Designing a nanobody against a rhodanese domain-containing protein from Mirini

Target sequence: MSLVFRRCFRVTSVVFTRSQTSSLQNCTQIISSPNAHYRRHETSQFSRLMATAVQPNVVNLSIPEVLEAGKNGVPIIDVRELVEIHNTGLIPGSVNIPLGHLIESMHMEPRDFKERYTIERPGKNDKIILSCQSGNRSMKAITALQADGFTNLLNNAGGWKAYEEFKKGK

Starting nanobody, numbered sequentially along the chain: EVQLVESGGGLVQPGGSLRLSCVGSGRISEDSSMGWYRQAPGQEPEFLARILRGGFTAYADSVKGRFTISRDLAKSTVYLQMDYLKPEDTAVYYCNAIPYLSLTPAWGQGTQVTVSS

Computed backbone of the complex, before any changes:
Amino acid sequence: MSLVFRRCFRVTSVVFTRSQTSSLQNCTQIISSPNAHYRRHETSQFSRLMATAVQPNVVNLSIPEVLEAGKNGVPIIDVRELVEIHNTGLIPGSVNIPLGHLIESMHMEPRDFKERYTIERPGKNDKIILSCQSGNRSMKAITALQADGFTNLLNNAGGWKAYEEFKKGK
Amino acid sequence: EVQLVESGGGLVQPGGSLRLSCVGSGRISEDSSMGWYRQAPGQEPEFLARILRGGFTAYADSVKGRFTISRDLAKSTVYLQMDYLKPEDTAVYYCNAIPYLSLTPAWGQGTQVTVSS
Repeated sequence: MSLVFRRCFRVTSVVFTRSQTSSLQNCTQIISSPNAHYRRHETSQFSRLMATAVQPNVVNLSIPEVLEAGKNGVPIIDVRELVEIHNTGLIPGSVNIPLGHLIESMHMEPRDFKERYTIERPGKNDKIILSCQSGNRSMKAITALQADGFTNLLNNAGGWKAYEEFKKGK
Repeated sequence: EVQLVESGGGLVQPGGSLRLSCVGSGRISEDSSMGWYRQAPGQEPEFLARILRGGFTAYADSVKGRFTISRDLAKSTVYLQMDYLKPEDTAVYYCNAIPYLSLTPAWGQGTQVTVSS
């Protein structure tokens, strides 16, 4: 087996056009056991798959849908900072876990979690609604939790802001 | 700028053992929870294990008792010790990092593990 690692040596002279054929671009031709050449292709495909397949369908909920799910026992986790909660309160049925503590909190012993947050610690496949002020931090939370193996996450897309407006219209 | 590189994969017989390594750039391993996943062809990615600050660990039921996650902060390296390997454990194994401050996940490129007789 001929192990010739010459892939990156041609990078400096590569011109990226759609007209380039395999003969010029096959300077990356490398043979070997778990060659960096082949591993890079696999890893690149996995990263794209994780970005698209794991998160292609984040379910966004309206305020009525959030409230209905909460009535049915679905946990609502508000990832705002404590001071924001003190200023506004919480959506009914929700608990506050600031964004920076989220991953650690979801790995607490179930007894300690319940003592601190007053709900059962959610399992990796349980429905969980993430909420914040306006949807940005809750999406960040969802991305991090998906990377931690959670499979059934829902977004309060409008956050507290939408809930506050919903209340006013009642 | 954040980089994670897995290594230690290979071919192993059923019942054998293998230790995977994940080397992270900079302070990523110290400043993040670190985890392992795997994906076999045509299947969804499967969470395996995570290690947090303070050395707390969590495992998927499918590997609990057989796999052990550990970390060497001085080397910025996370390990997955895999014992009693089965053909079903054949997959590409990935590490990830979830930084506590940014929460933007980073993923490694993967290392192949093949368990066959």

All structures and binding effects described here were computed, and none was measured.

1. Relative to the starting design, the pair Leu52Met and Leu103Ile was predicted to bind far worse. Leu52, in CDR2, had rested against the target's Glu104 and His107, and Leu103, in CDR3, against its Leu99 and Ala144. The variant could not be placed reliably on the target. Both replacements were hydrophobic, which suggested that shape mattered at one or both sites. The starting design remained the working design.

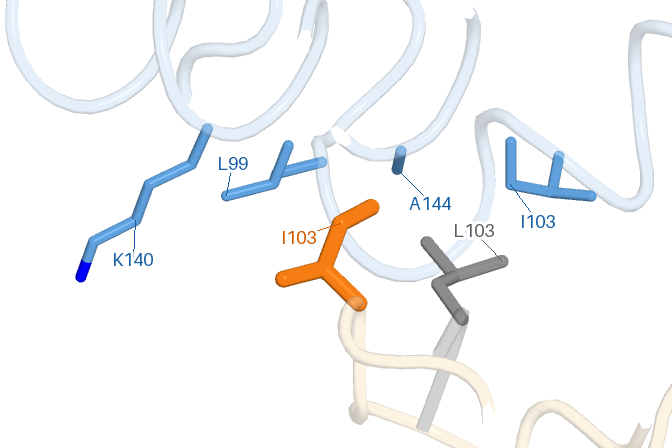
Leu103Ile beside target Leu99, Ile103, Lys140 and Ala144, with the old side chain gray, the new one orange and target residues blue. In every panel, a dashed line is a polar contact in that particular model; some don't hold up in repeat predictions, and the text doesn't count them.

2. Introduced into CDR3, Ile98Val and Tyr100Arg produced a large predicted loss in binding. Ile98 had nestled among the target's Ile103, Ala144, Ala147 and Asp148, while Tyr100 lay against its Glu104. Valine offered less surface, and arginine, although opposite in charge to the glutamate, lacked the aromatic ring. No dependable pose emerged to separate these effects, and both changes were dropped.

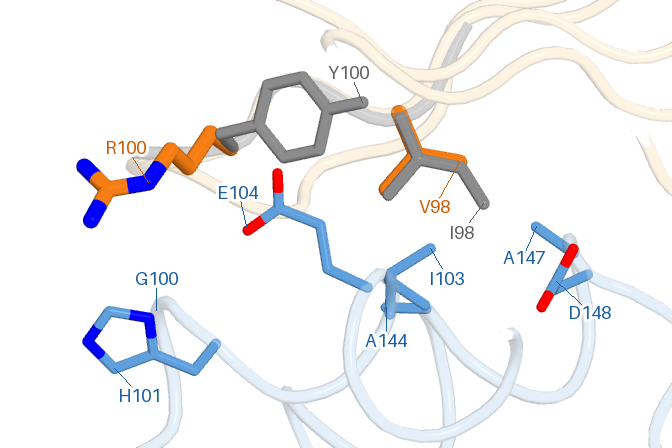
Ile98Val and Tyr100Arg laid onto the earlier pose, near target Ile103, Glu104, Ala147 and Asp148.

3. The design carrying Leu52Pro and Pro105Val fell far short of the working design in predicted binding. Its position on the target was uncertain. Proline at 52 removed a backbone NH and may have distorted CDR2, while valine replaced a CDR3 ring that had touched the target's Thr143 and Ala147. Their separate effects were unknown, and the pair was set aside.

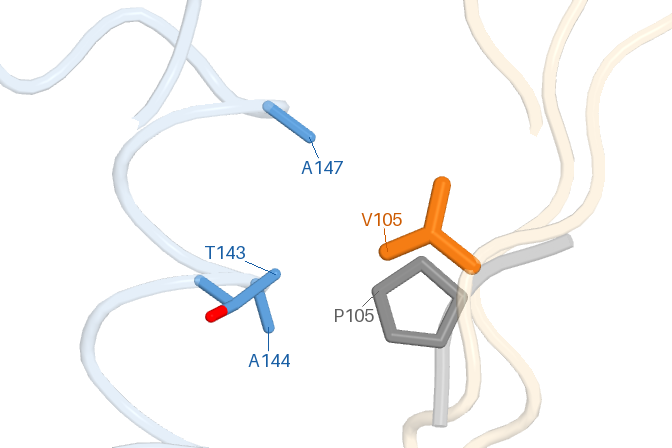
Pro105Val with target Thr143, Ala144 and Ala147.

4. For Leu103Ser with Thr104Asn, the computed standing was far below the working design. Thr104 had made no lasting contact, but Leu103 had covered the target's nonpolar Leu99 and Ala144, a surface poorly suited to a small, polar serine. That mismatch was a plausible cause, though no reliable complex was obtained to confirm it. Neither change was kept.

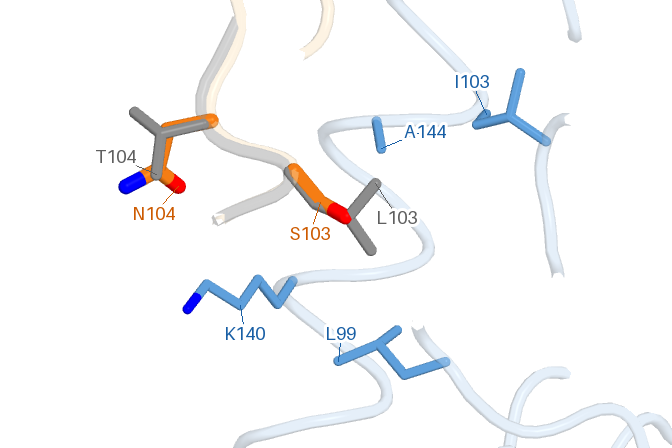
Leu103Ser and Thr104Asn laid onto the earlier pose, near target Leu99, Ile103, Lys140 and Ala144.

5. Following Asn96Phe, the complex was predicted to be far less stable. Asn96, at the base of CDR3, had formed a hydrogen bond with the backbone of the target's Ala147. Phenylalanine could not make that bond and needed more room, either of which might explain why no convincing pose was found. Asparagine was retained.

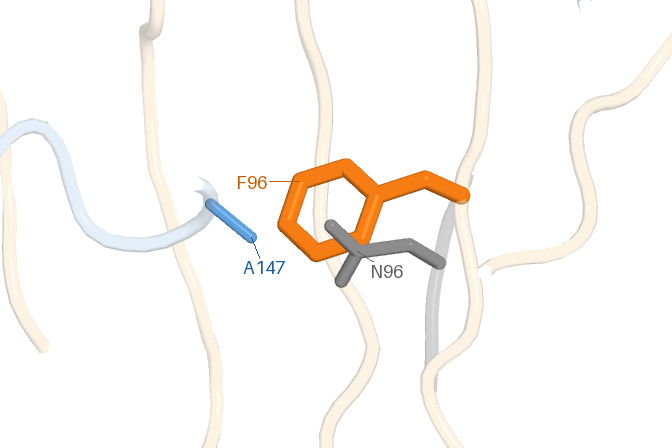
Asn96Phe with target Ala147.

6. Relative to the working design, Ala58Ser was predicted to bind far better. Ala58, in CDR2, had simply leaned on the target's His107. In a shifted pose, serine preserved that contact and added a hydrogen bond to the histidine. A small hydroxyl group apparently suited this polar neighbor, although the repositioning may also have contributed. This became the working design.

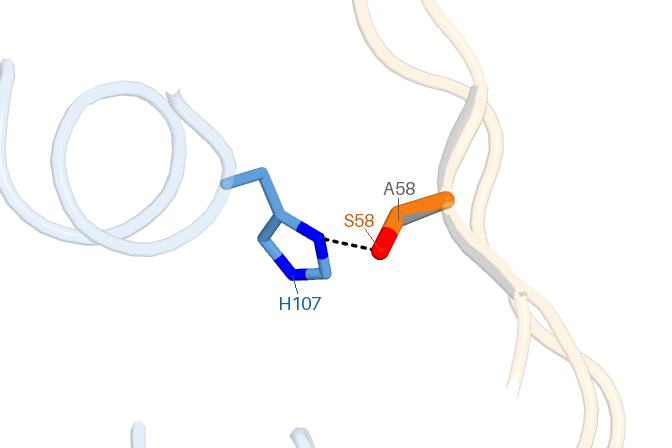
Ala58Ser with target His107, the old binder laid onto the new pose.

7. Introduced together, Tyr100Leu and Thr104Asp produced a large loss in predicted binding. Leucine removed the ring that had lain against the target's Glu104, and aspartate put a charge where threonine had lacked a steady partner. The variant had no trustworthy pose and was discarded. As in design 2, replacing Tyr100 accompanied a loss, but again alongside another change.

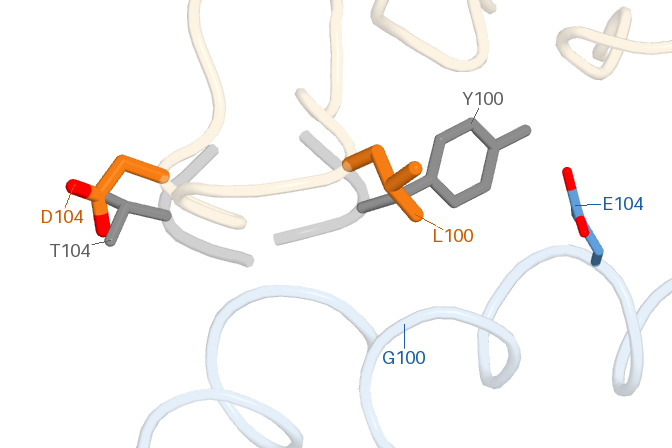
Tyr100Leu and Thr104Asp with target Gly100 and Glu104.

8. The design carrying Glu30Asp, Ser102Thr and Pro105Val was predicted to outperform the working design. Position 30, in CDR1, stayed clear of the target, and position 102, in CDR3, still only grazed its Lys140. Val105 retained proline's contacts with the target's Thr143 and Ala147 and also reached Ala144, a plausible fit for a branched, nonpolar group. The pose moved, bringing framework Tyr37 and Pro45 against target Val54, and Tyr94 against target Met50, while Ser58 lost its bond to His107. No change could be credited alone, but valine's presence here pointed to Leu52Pro as the likelier problem in design 3. All three changes were carried forward.

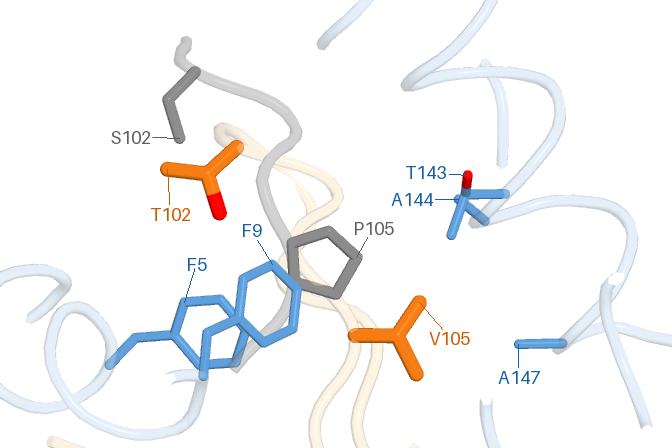
Pro105Val and Ser102Thr with target Phe5, Phe9, Thr143, Ala144 and Ala147.

9. The set Phe56Gln, Ser58His and Ala97Ile stood below the working design in predicted binding. In CDR2, His58 formed a hydrogen bond with the target's His107 and Gln56 brushed it; Ile97, in CDR3, found no partner. As the binder shifted, however, Leu52 lost the target's Ile103 and Glu104, and Pro45 lost its Met50. The new bond apparently did not repay the lost packing, and the set was dropped.

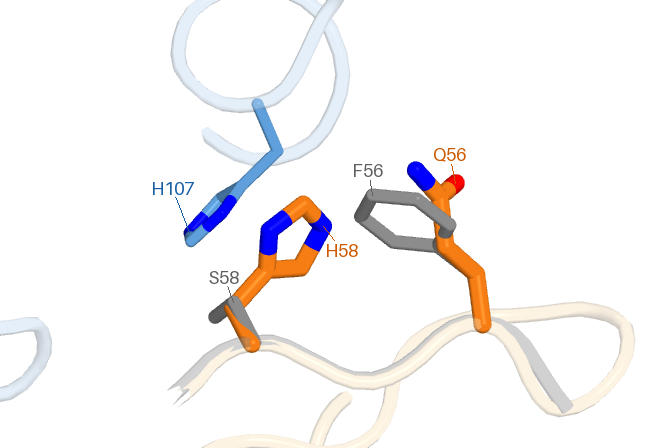
Ser58His and Phe56Gln with target His107, the old binder laid onto the new pose.

10. Following Phe56Leu, Ala97Gly and Val105Ala, the modelled complex was less stable. Leu56 only skimmed the target's His107, and Gly97 made no steady contact. Ala105 gave up the target's Thr143 and Ala144 and scarcely reached Ala147, suggesting that a methyl group was too small there. Framework Tyr37 also slid from target Val54, Gln146 and Ala147 toward Asp148. The working design was unchanged.

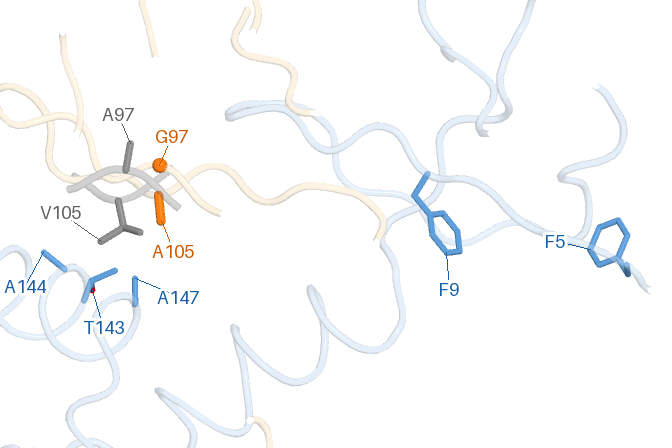
Val105Ala and Ala97Gly with target Phe5, Phe9, Thr143, Ala144 and Ala147.

11. Relative to the working design, Val105Thr was predicted to bind worse. Threonine resembles valine in shape but has a hydroxyl in place of one methyl, and it held only Ala147 of the target patch. In the altered pose Ser58 regained its bond to His107, but the framework left target Val54, and Thr104 lost a hydrogen bond it had been making to target Lys140. This single change suggested that position 105 needed nonpolar character as well as size. Valine stayed.

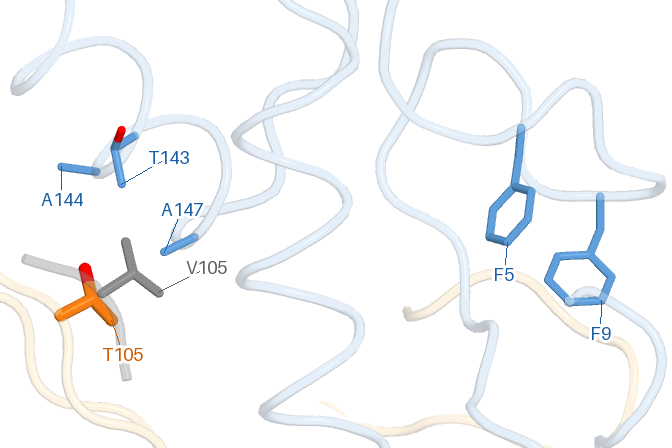
Val105Thr with target Phe5, Phe9, Thr143, Ala144 and Ala147.

12. Introduced into CDR3, Pro99Asp, Leu103Phe and Val105Pro produced a predicted loss in binding. Asp99 had no steady partner. Phe103 kept leucine's contacts and added the target's Gly100, but the restored Pro105 no longer reached its Ala144, and Tyr37 moved much as in design 10. The result was consistent with a preference for valine at 105, without isolating it. None of these changes was kept.

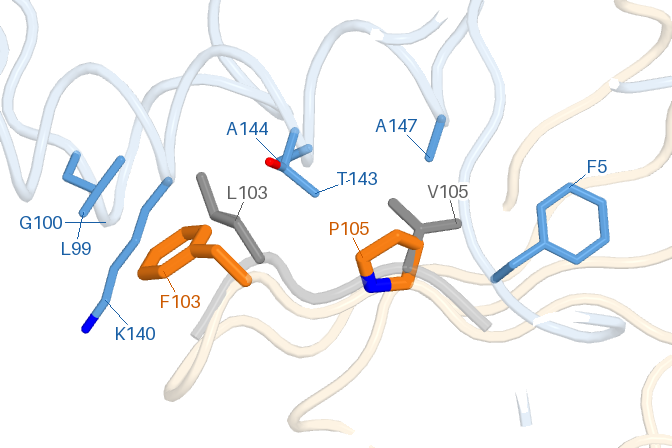
Leu103Phe and Val105Pro with target Leu99, Gly100, Thr143, Ala144 and Ala147, the old binder laid onto the new pose.

13. The design carrying Asp31Gly and Thr102Ile was expected to underperform the working design by a wide margin. Position 31, in CDR1, made no lasting contact before or after, and Ile102 lost only a glancing touch on the target's Lys140. These local differences hardly explained the result. The effect may have been indirect, since the binder shifted, Tyr37 and Pro45 left target Val54, and Leu52 left target Ile103. The pair was discarded.

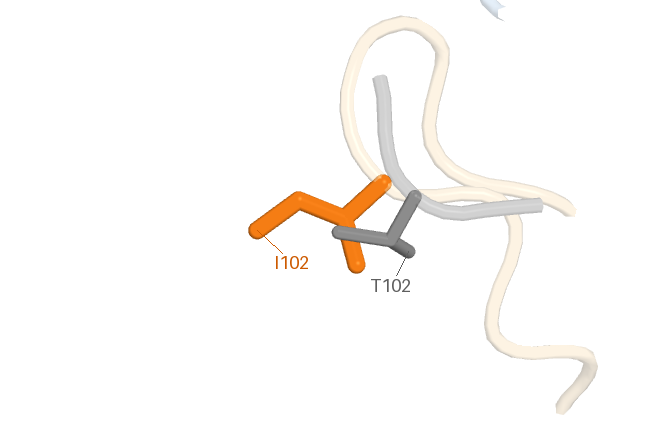
Thr102Ile, with the old binder laid onto the new pose and no target residue near enough to draw.

14. For Arg53Tyr with Leu101Ile, the predicted standing was far below the working design. Arg53, in CDR2, had formed a salt bridge with the target's Glu104; tyrosine lay against that residue but offered no countercharge. Ile101 lost a faint contact with target Gly100, and the displaced binder gave up packing on target Val54, Ile103 and Asp148, despite recovering the Ser58 bond. The missing charge pair was a likely contributor, and neither change was retained.

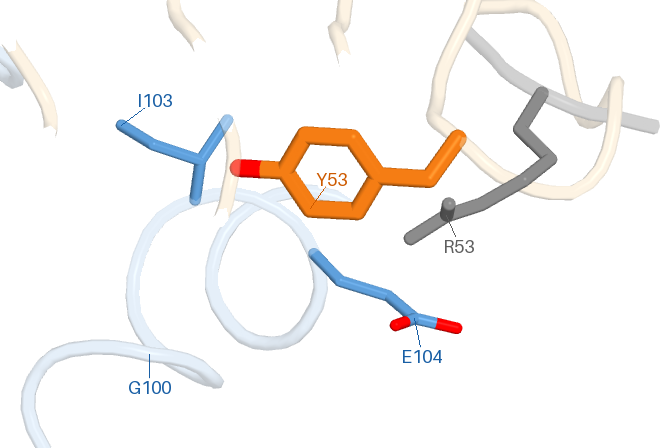
Arg53Tyr with target Gly100, Ile103 and Glu104.

15. Following Ala106Leu, the computed complex was much less stable. Neither side chain at this CDR3 position touched the target consistently, so direct contacts did not account for the loss. The pose moved and the hydrogen bond from Thr104 to target Lys140 disappeared, perhaps because the extra bulk disturbed the loop. Alanine was kept.

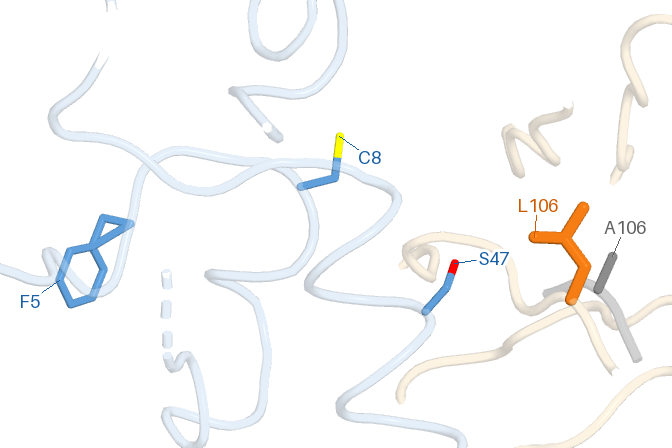
Ala106Leu with target Phe5, Cys8 and Ser47.

16. Relative to the working design, Tyr100Met with Leu103Met was expected to bind far worse. Met100 touched the target's Ile103 instead of its Glu104, and Met103 kept target Leu99 but lost Ala144. Packing on target Val54 also vanished as the binder moved. Flexible methionines seemed poor stand-ins for a ring and a branched side chain, though their shares of the loss were unresolved. Both were dropped.

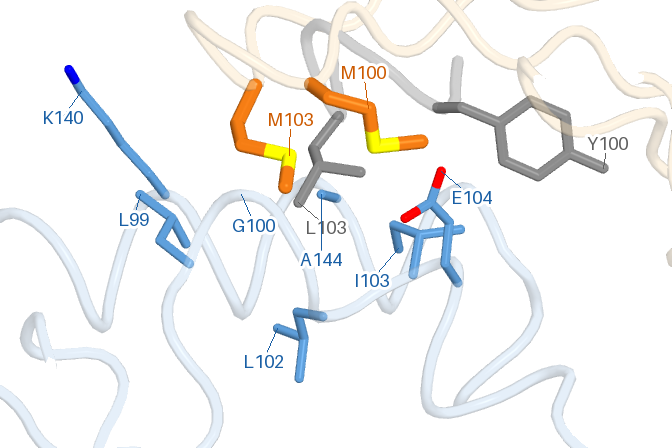
Leu103Met and Tyr100Met with target Leu99, Ile103, Glu104 and Ala144.

17. Introduced into CDR2, Leu52His and Arg53Lys produced a large predicted loss in binding. Histidine put a polar ring where leucine had fitted against the target's Ile103, Glu104 and His107. Lysine kept the positive charge but lacked arginine's broad, flat hydrogen-bonding group for engaging Glu104. Either could have mattered, and no well-defined pose was available to decide. The working design stood.

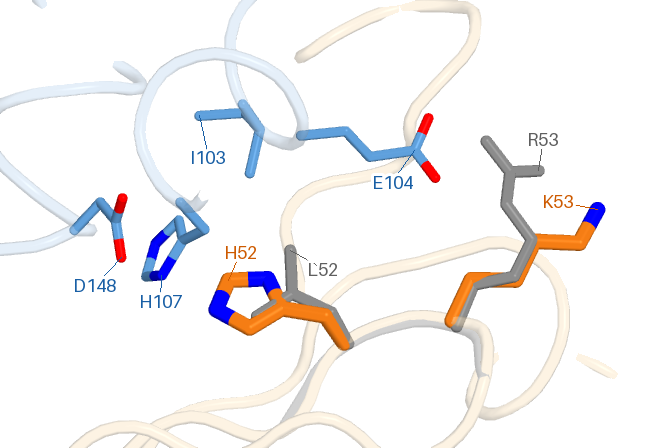
Leu52His and Arg53Lys laid onto the earlier pose, near target Ile103, Glu104, His107 and Asp148.

18. The design carrying Pro99Arg and Thr104Asp outperformed the working design in predicted binding. Arg99, like proline, made no steady contact. Asp104 turned threonine's hydrogen bond with the target's Lys140 into a salt bridge, and the pose adjusted. This charge pair was the most evident explanation, although Arg99 could have acted through the loop's shape. The same aspartate had appeared in design 7, so the loss there probably reflected Tyr100Leu or the earlier background. Both changes were kept.

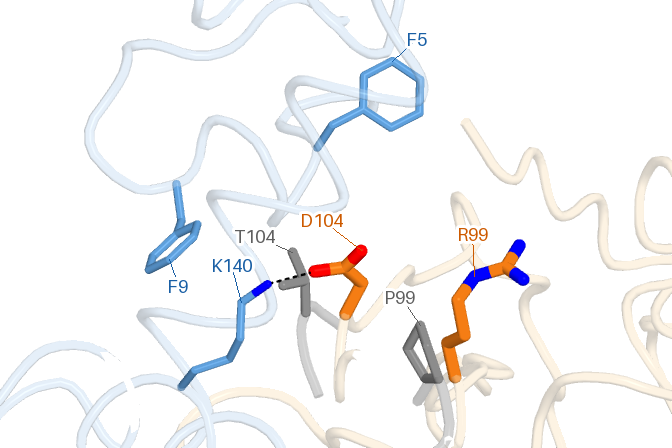
Thr104Asp and Pro99Arg with target Phe5, Phe9 and Lys140.

Design 18 was the best overall, with a confidently modelled interface and far better predicted binding than the start. It carried Glu30Asp, Ala58Ser, Pro99Arg, Ser102Thr, Thr104Asp and Pro105Val.

Final sequence: EVQLVESGGGLVQPGGSLRLSCVGSGRISDDSSMGWYRQAPGQEPEFLARILRGGFTSYADSVKGRFTISRDLAKSTVYLQMDYLKPEDTAVYYCNAIRYLTLDVAWGQGTQVTVSS

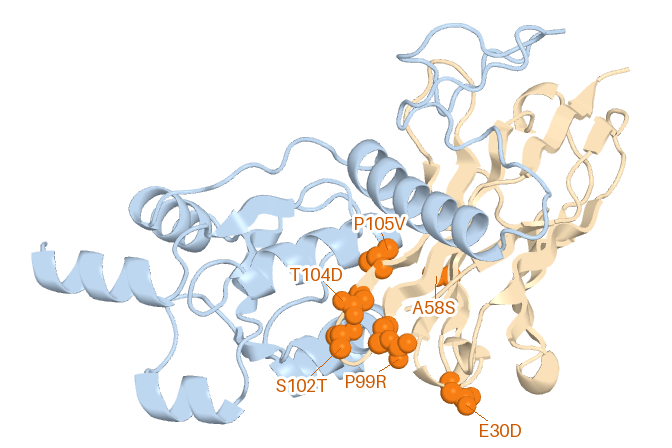
The whole final complex, with the target pale blue, the binder pale orange and side chains that differ from the start as orange spheres.

The predictions favored a binder that covered the target's helical surface around Ile103, Ala144 and Ala147 with well-fitted nonpolar side chains: Ile98, Leu103 and Val105 from CDR3, and Leu52 from CDR2. Framework Tyr37, Pro45, Tyr94 and Trp107 extended this packing over target Met50 and Val54. Around it, the favored charges were complementary, with binder Arg50 facing Asp148, Arg53 facing Glu104 and Asp104 facing Lys140. Binder Asn96, Arg50 and Tyr37 supplied hydrogen bonds to the target backbone between Gln146 and Gly149, and the ring of Tyr100 lay on target Glu104. Serine was preferred to alanine at binder position 58, although its bond to His107 did not persist.

The clearest things to avoid, each tested alone, were phenylalanine at binder position 96, threonine at 105 and leucine at 106. Replacing Leu52, Arg53, Ile98, Tyr100 or Leu103 was also disfavored in the predictions, even with similar residues, though these were only ever changed in combination. Several designs that gained a hydrogen bond while losing packing elsewhere were predicted to bind worse.